Stepwise mutation of a minibinder against a Bacteroidales sigma factor

The target, a sigma-70 family RNA polymerase sigma factor from Bacteroidales, was represented by this sequence: MSASREDEIRFERLFRDNYQRLYLYALDWVEDEEQAKDIVGTLMSDLWAQRDRWHPDNEVAYMYGALRNRCISHLKKNVRYRETLEEYLEEKLRLIDEDINVHEENLARMEQIMESLSPRTRLIVEKCYLEGRKYKEVAELLDTTPGMIHKHISKALAIFRKKFLHRGGTD

The starting design was an 82-residue minibinder: MPLSLLQLAILFANLAKAFAREVRDNRRDDDDDDDDDDDDADVEDNIELIVIFRSLFRRNAARLSDDEFDEFRDFLDDGDDE

Folding the sequences together gives this model.
């Protein structure tokens, strides 16, 4: 089956002929060179991944429409994060300032979550976050690898997300 | 075994940084650049946790003495490695 090689030639031409225009179009939307490159590159990678099913009437028109949608989604994500974070922070700080019982409840929840971690995960969190030790140092102390340390930290962060927010997988 | 006020302040600050880093790394990390579902599912939760832990940090840090707060700031600058 030589379709894969023919598809490589097709997509290399398509990408080469259109990359700079797509990049400049994305750059006009997002005003950040690294993000514009990333959005265009991701678009091209996605079109390649679905190449067997991607047969639009006009390939270039499709790429511009898809790129526009990705740029808009990127802008909404970034604006929403900054505006939402600032609004959320102000609201949460106001609530905490007004209610000492909420603060004490959150401290108690933090302690309960720390106690619920496996002994090894808790130890790793404490050495990395309370003692300020580097992952490599902790790995040596515990006779393991930095990759295993990272895995335990990621597991702890997931537990904080799930249990501290009281969502239990509802989303 | 309960954590001290200083230990809690350190922990909350570092947790807020960890979740903030996950938000930033979704924009800069090339490892998982094409998975839209993972981005949406975790990002809002990460933002909410950043707010909660910064709020807990601010409240807890306000209870520290000036000496404890200076120790915390020195620790946080040194303990920024991963």
């Amino acid at each position: 089956m030589s379709a894969s090689r023919e598809d490589e030639i097709r997509f290399e031409r398509l990408f080469r002929d259109n990359y700079q225009r797509l990049y400049l179009y994305a750059l006009d939307w997002v005003e950040d060179e690294e993000q514009a490159k990333d959005i265009v590159g991701t678009l091209m990678s996605d079109l390649w991944a679905q190449r067997d099913r991607w047969h639009p009437d006009n390939e270039v028109a499709y790429m511009y429409g898809a790129l526009r949608n990705r740029c808009i989604s990127h802008l909404k994500k970034n604006v929403r994060y900054r505006e939402t974070l600032e609004e959320y922070l102000e609201e949460k700080l106001r609530l905490i300032d007004e209610d000492i019982n909420v603060h004490e409840e959150n401290l108690a929840r933090m302690e309960q979550i720390m106690e619920s971690l496996s002994p090894r995960t808790r130890l790793i969190v404490e050495k990395c976050y309370l003692e300020g030790r580097k992952y490599k140092e902790v790995a040596e102390l515990l006779d393991t690898t930095p990759g295993m340390i990272h895995k335990h930290i990621s597991k702890a962060l997931a537990i904080f997300r799930k249990k501290f927010l009281h969502r239990g997988g509802t989303d | 075994m309960p954590l001290s006020l200083l230990q809690l302040a350190i922990l909350f600050a570092n947790l807020a940084k960890a979740f903030a880093r996950e938000v930033r790394d979704n924009r800069r990390d090339d490892d998982d650049d094409d998975d839209d579902d993972d981005d949406d599912a975790d990002v809002e939760d990460n933002i909410e946790l950043i707010v909660i832990f910064r709020s807990l940090f601010r409240r807890n840090a306000a209870r520290l003495s000036d000496d404890e707060f200076d120790e915390f700031r020195d620790f946080l600058d040194d303990g920024d490695d991963e």

The site was largely helical. Binder helix 1 lay against a mostly hydrophobic surface formed by target Leu107, Met110, Met114, Tyr129, Leu157 and Phe160. Helix 2 covered target Arg161, Phe164 and Leu165 and reached the stretch from Leu85 to Asn106, while helix 3 touched target Leu130 to Gly132. All structures and effects on binding described here were computed rather than measured. Each step introduced several binder mutations into the parent sequence, the best design up to that point, and was judged against it.

1. The first step combined p.Asp45Asn and p.Leu49Asn in helix 2. Asp45 had formed a salt bridge with target Arg167, and Leu49 had rested against target Arg161, Phe164 and Leu165. With these mutations, the binder was expected to bind far less tightly, and the starting design remained the parent sequence. The variant could not be placed reliably on the target. A polar amide probably suited the greasy surroundings of position 49 poorly, although removing the charge at 45 may also have mattered.

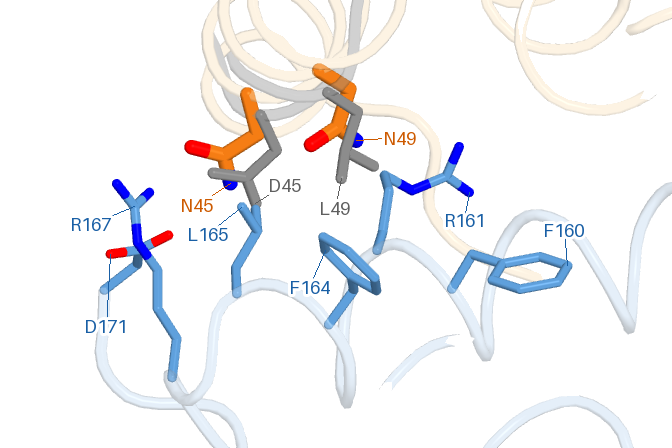
Mutations p.Leu49Asn and p.Asp45Asn are overlaid on the parent pose, with old side chains gray, new ones orange and target residues, including Arg161, Phe164, Leu165 and Arg167, blue. Dashes in these pictures mark polar contacts in a single prediction; the text follows the consensus of the predictions, so the two can differ.

2. This step introduced p.Phe12Trp, p.Asp39Tyr and p.Glu48Phe. Phe12 had touched target Leu107 and Met110, Asp39 had no steady partner, and Glu48 had made polar bonds to target Tyr88 and Arg167. Under these mutations, the predicted affinity moved downward, and they were discarded. Trp12 kept the same neighbours and Tyr39 found none, while Phe48 retained only a contact with target Leu165. The bulkier rings may have fitted poorly, offering nothing in return for the lost bonds.

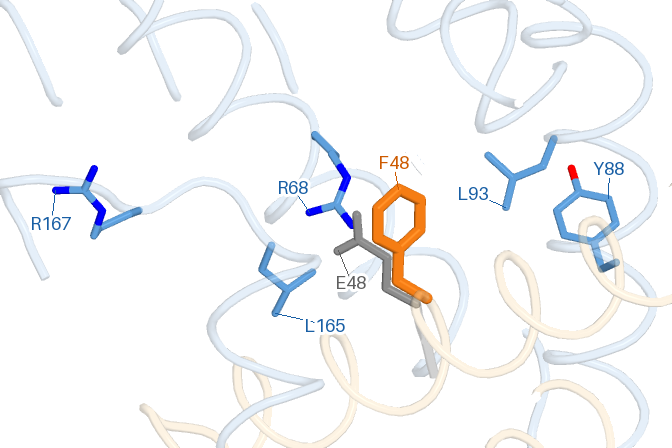
Mutation p.Glu48Phe is shown with target Tyr88, Leu165 and Arg167.

3. Next came p.Leu11Phe, p.Asn14Met and p.Phe75Ser. In helix 1, Leu11 had sat against target Met110, Met114 and Tyr129, and Asn14 had hydrogen-bonded to that tyrosine's backbone; in helix 3, Phe75 had covered target Leu130 to Gly132. Introducing the three gave a decline in predicted binding, so the parent sequence stood. Phe11 additionally reached target Val125 and Leu130, but Met14 lacked the hydrogen bond and Ser75 made no steady contact. These losses plausibly outweighed the wider packing.

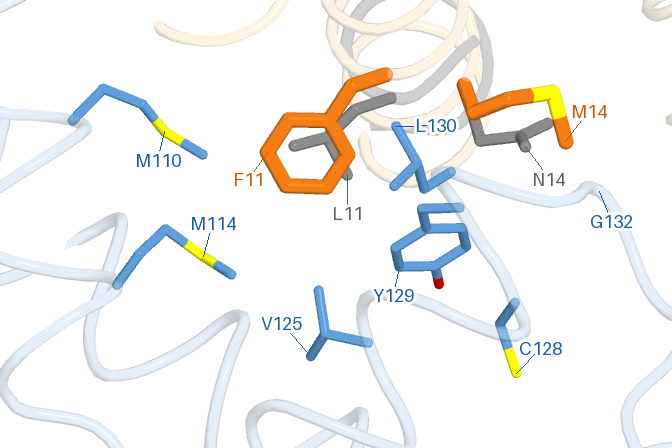
Mutations p.Leu11Phe and p.Asn14Met are shown with target Met110, Met114, Val125, Tyr129 and Leu130.

4. Helix 2 received p.Leu49Met, p.Arg59Gln and p.Asn60Gln. Leu49 had contacted target Arg161, Phe164 and Leu165, Arg59 had leaned on target His103, and Asn60 had only grazed the surface. With these mutations, the binder was expected to bind more tightly, and it became the parent sequence. Met49 added target Phe160 to the leucine's partners, whereas the glutamines gained none. Flexible methionine may have filled this hydrophobic patch better, though its effect was not isolated.

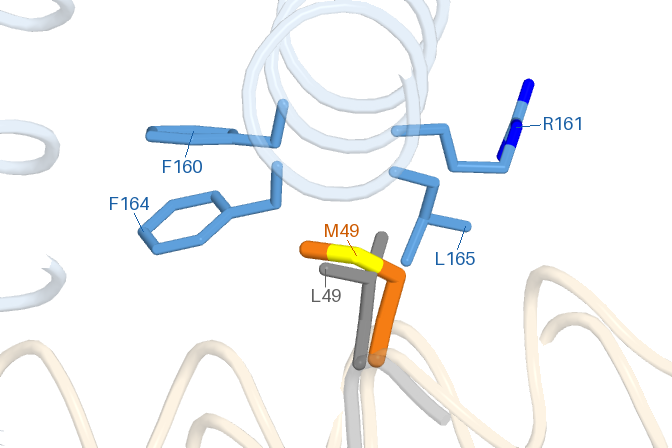
Mutation p.Leu49Met is shown with target Phe160, Arg161, Phe164 and Leu165.

5. The same helix then received p.Glu48Val, p.Ile52Met and p.Arg58His. In the new parent sequence, Glu48 and Arg58 had formed salt bridges with target Lys92 and Asp97, respectively, and Ile52 had touched target Phe164. Under these mutations, the modelled affinity hardly moved, and they were not retained. Val48 lay against target Tyr88, Leu89, Lys92 and Leu165, Met52 added target Leu95 and Ile96, and His58 met target Tyr25 and Tyr64. New packing seemed to offset the lost charge pairs.

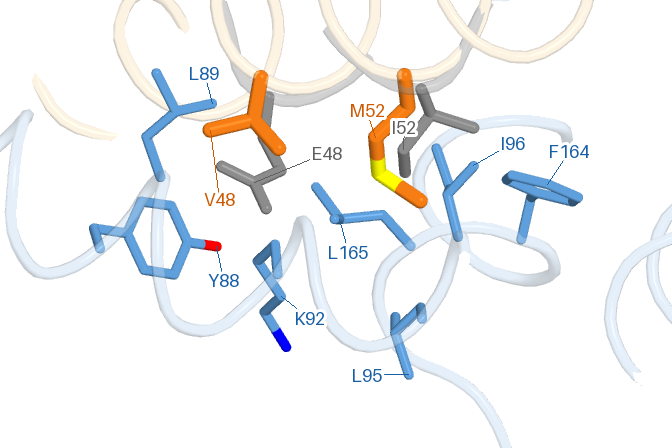
Mutations p.Glu48Val and p.Ile52Met are shown with target Tyr88, Lys92, Leu95, Ile96 and Phe164.

6. This step combined p.Leu11Tyr, p.Ile50His and p.Leu76Gln. Only Leu11 had steadily engaged the target, at Met110, Met114 and Leu130. Introducing the set brought a steep decline in predicted binding, and it was dropped. No dependable bound arrangement emerged. A hydroxyl may have been unwelcome among the target methionines, or the polar replacements at 50 and 76 may have weakened the binder's own fold.

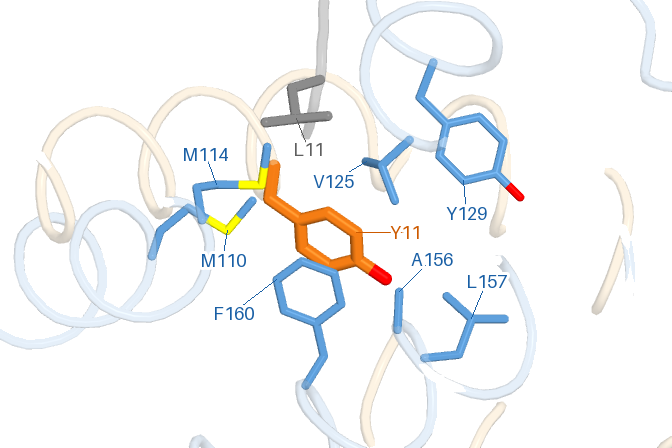
Mutation p.Leu11Tyr is overlaid on the parent pose beside target Met110, Met114 and Tyr129.

7. The next mutations were p.Leu15Met, p.Phe57Tyr and p.Arg58Trp. Leu15 had contacted target Met110, Tyr129 and Phe160, Phe57 had no steady partner, and Arg58 had engaged target Leu93 and Asp97. With these changes, the binder was expected to bind less tightly, and the parent sequence was kept. Met15 exchanged target Met110 for Leu157, Tyr57 hydrogen-bonded to target Asp28, and Trp58 met target Tyr25 and Tyr64. The shifted pose also cost binder Phe75 its contacts with target Leu130 and Glu131, which may have outweighed those gains.

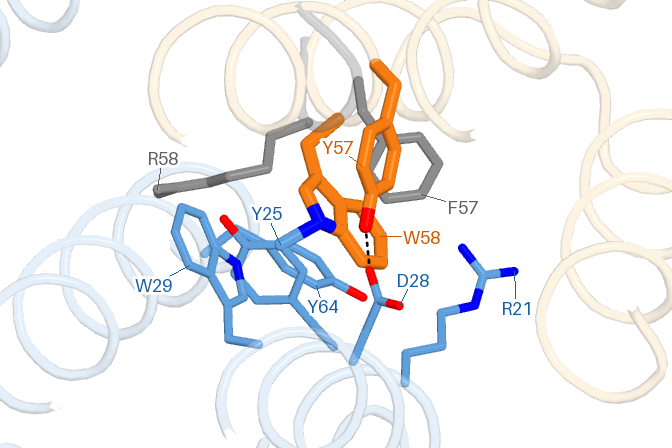
Mutations p.Arg58Trp and p.Phe57Tyr are shown with target Tyr25, Asp28 and Tyr64.

8. Here p.Arg21Glu accompanied p.Phe53Tyr and p.Arg58Pro. Arg21 had made no lasting contact, Phe53 had nestled against target Met110, Phe160 and Phe164, and Arg58 had paired with target Asp97. Under these mutations, the computed affinity moved sharply downward, and none was kept. The variant had no well-defined position on the target. Proline probably disrupted helix 2, and the Tyr53 hydroxyl may have been costly to bury.

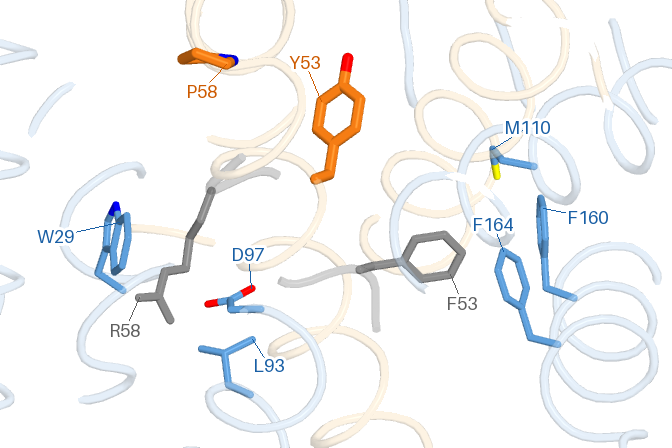
Mutations p.Arg58Pro and p.Phe53Tyr are overlaid on the parent pose beside target Asp97, Met110, Phe160 and Phe164.

9. Helix 3 received p.Asp66Pro and p.Phe69Tyr, at positions that had lacked steady target contacts. Introducing them produced essentially no shift in predicted binding, and the parent sequence stayed. Neither new residue engaged the target, which probably explained the indifference. Elsewhere, binder Gln60 gained a hydrogen bond to target His103, while bonds to target Asp97 disappeared.

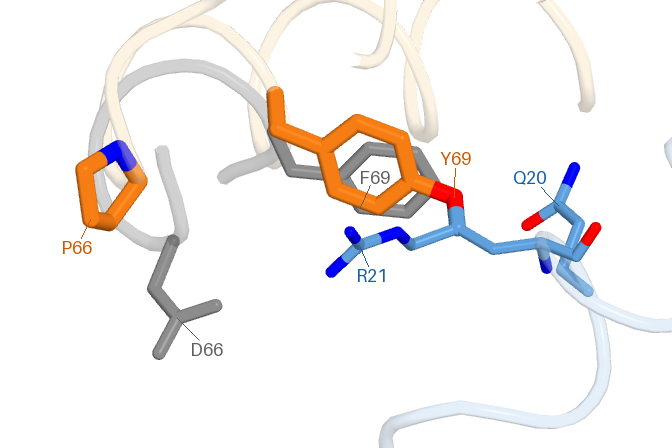
Mutations p.Phe69Tyr and p.Asp66Pro are shown with target Gln20 and Arg21.

10. This step joined p.Phe19Glu, p.Glu48Val and p.Arg73Lys. Phe19 had lain against target Leu157, Phe160 and Arg161, Glu48 had paired with target Lys92, and Arg73 had no steady partner. With these mutations, the binder was expected to bind far less tightly, and they were discarded. Glu19 formed a salt bridge with target Arg161 but lost Phe160, Val48 touched target Ile72, Lys76 and Leu165, and Lys73 remained unengaged. Because Val48 had been tolerated in step 5, albeit in different company, replacing the ring at 19 with a charge was the likelier cause.

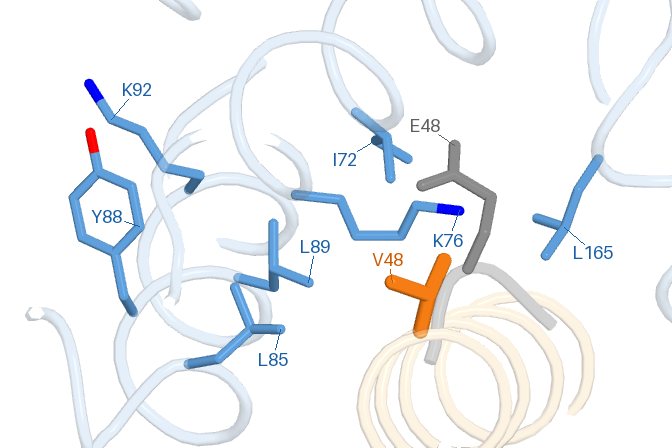
Mutation p.Glu48Val is shown with target Ile72, Lys76, Lys92 and Leu165.

11. Helix 1 received p.Asn14Gln and p.Phe19Tyr. Asn14 had bonded to the backbone of target Tyr129, and Phe19 had contacted target Leu157, Phe160 and Arg161. Under this pair, the predicted affinity moved upward, and both were carried forward. Gln14 preserved the hydrogen bond, while Tyr19 stayed against target Leu157 and Arg161 and added a hydrogen bond to the Leu157 backbone. Gaining a polar anchor while keeping the ring plausibly helped, though the longer amide may have contributed too.

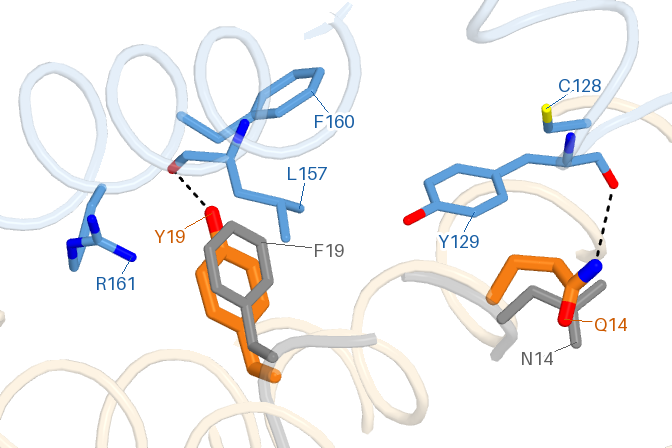
Mutations p.Phe19Tyr and p.Asn14Gln are shown with target Tyr129, Leu157 and Arg161.

12. Next were p.Arg54Tyr, p.Leu56Lys and p.Arg63Met in helix 2. Arg54 had no steady partner, Leu56 had touched target His103, Asn106 and Phe164, and Arg63 had formed a salt bridge with target Glu104. Introducing them gave a large decline in modelled binding, and they were dropped. Tyr54 hydrogen-bonded to target Tyr25, Asp28 and Trp29, Lys56 bonded to target Asn106, and Met63 touched target His103. The salt bridge vanished, as did the hydrogen bonds from binder Gln14 and Asn46 to target Tyr129 and Arg161. A charge beside target Phe164 may have helped displace the binder from these anchors.

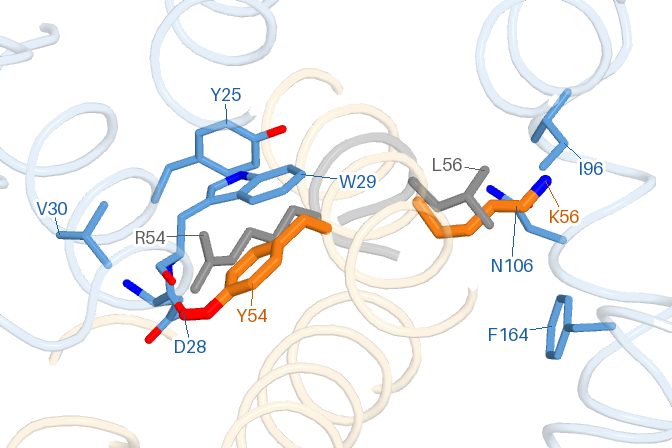
Mutations p.Leu56Lys and p.Arg54Tyr are shown with target Asp28, Trp29, Asn106 and Phe164.

13. This step combined p.Leu3Arg, p.Gln14Val and p.Tyr19Leu. Leu3, in the opening loop, had bonded through its backbone to target Glu111, while Gln14 and Tyr19 had bonded to the backbone at target Tyr129 and Leu157. With these mutations, the binder was expected to bind much less tightly, and the parent sequence stood. No trustworthy complex was obtained. Valine and leucine cannot form side-chain hydrogen bonds, so helix 1 had probably lost both polar anchors, although an effect of Arg3 could not be excluded.

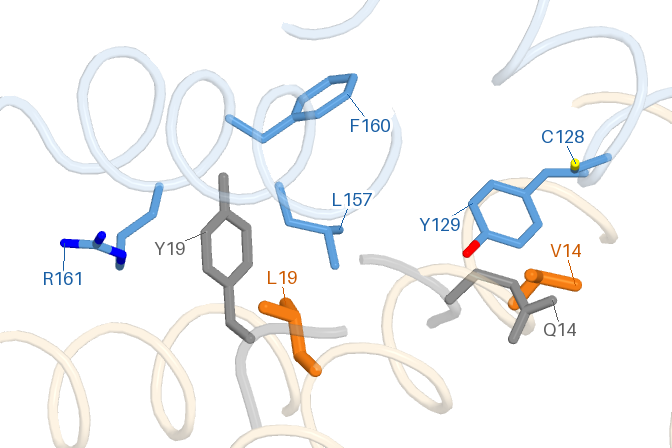
Mutations p.Tyr19Leu and p.Gln14Val are shown with target Tyr129, Leu157 and Arg161.

14. Here p.Ser55Arg in helix 2 accompanied p.Phe69Tyr and p.Asp70Arg in helix 3. Ser55 had only brushed target Ile96, and the other two had no steady contacts. Under these mutations, the computed affinity moved upward, and the variant became the parent sequence. In a shifted pose, Arg55 formed a salt bridge with target Glu98, Tyr69 met target Leu89, and Arg70 stayed unengaged. Arginine plausibly suited this acidic stretch of the target. Tyr69 had brought no evident gain in step 9, but its new contact meant that the credit could be shared.

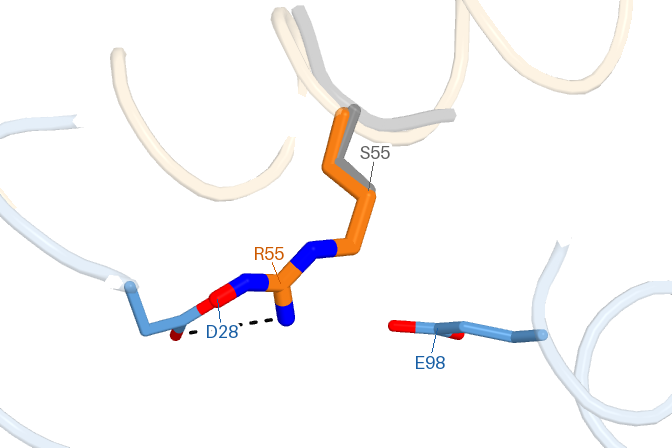
Mutation p.Ser55Arg is shown with target Asp28 and Glu98.

15. Helix 2 then received p.Gln59Arg and p.Ala62Gln. Gln59 had hydrogen-bonded to target His103, and Ala62 had no steady partner. Introducing the pair gave no appreciable shift in predicted binding, and it was not retained. Arg59 exchanged the hydrogen bond for salt bridges with target Asp28 and Asp99, while Gln62 merely skimmed the surface. Binder Glu48 lost its bridge to target Arg167, so gains and losses may have cancelled.

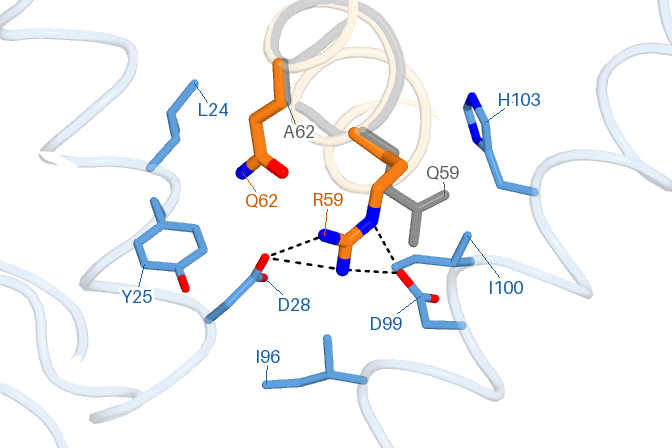
Mutations p.Gln59Arg and p.Ala62Gln are shown with target Asp28, Asp99 and His103.

16. This step introduced p.Ala20Trp, p.Val43Glu and p.Asp81Asn. Only Val43 had steadily touched the target, at Lys76. With these mutations, the binder was expected to bind less tightly, and they were discarded. Trp20 met target Arg82 and Leu85, Glu43 formed a salt bridge with target Lys76, and Asn81 bonded to the backbone of target Cys128. These contacts did not explain the decline. It may have reflected binder Tyr19 parting from target Arg161, or repulsion between binder Asp77 and target Glu90.

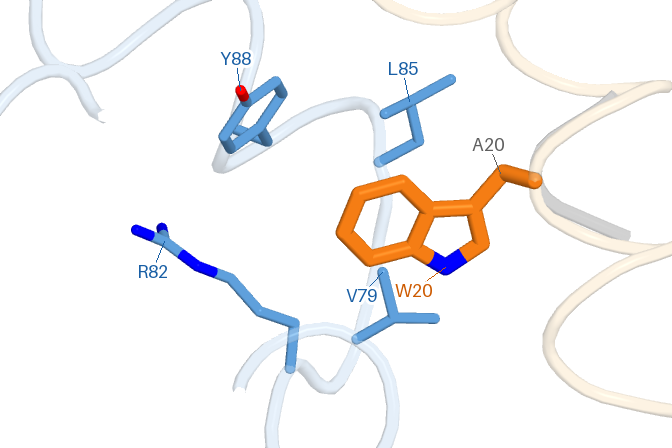
Mutation p.Ala20Trp is shown with target Val79, Arg82, Leu85 and Tyr88.

The best design carried the mutations of steps 4, 11 and 14. It had a confidently modelled interface and was predicted to bind far more tightly than the starting design. Its sequence was: MPLSLLQLAILFAQLAKAYAREVRDNRRDDDDDDDDDDDDADVEDNIEMIVIFRRLFRQQAARLSDDEYREFRDFLDDGDDE

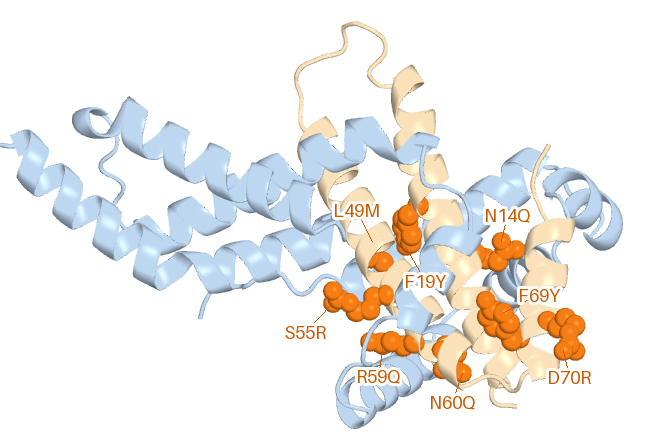
The final complex is shown with the target pale blue, the binder pale orange and side chains differing from the start as orange spheres.

Overall, the predictions favoured a hydrophobic centre held in register by hydrogen bonds, although no mutation was tested alone. Binder Leu11, Phe12, Leu15, Met49 and Phe53 supplied nonpolar side chains for target Leu107, Met110, Met114, Tyr129, Phe160 and Phe164, and binder Phe75 covered target Leu130 to Gly132. An amide at binder position 14 and a tyrosine at 19 secured the target backbone at Tyr129 and Leu157. At the edge, the favoured design offered arginines at 55 and 63 to target Glu98 and Glu104, while binder positions 48, 52, 58 and 59 tolerated some exchange of contacts.

The predictions disfavoured sets of mutations that placed polar groups at binder positions 11, 49 or 53, charges at 19 or 56, or proline within helix 2, as well as those that removed the hydrogen bonds to the target backbone. New peripheral contacts were generally not enough when the central ones were disturbed.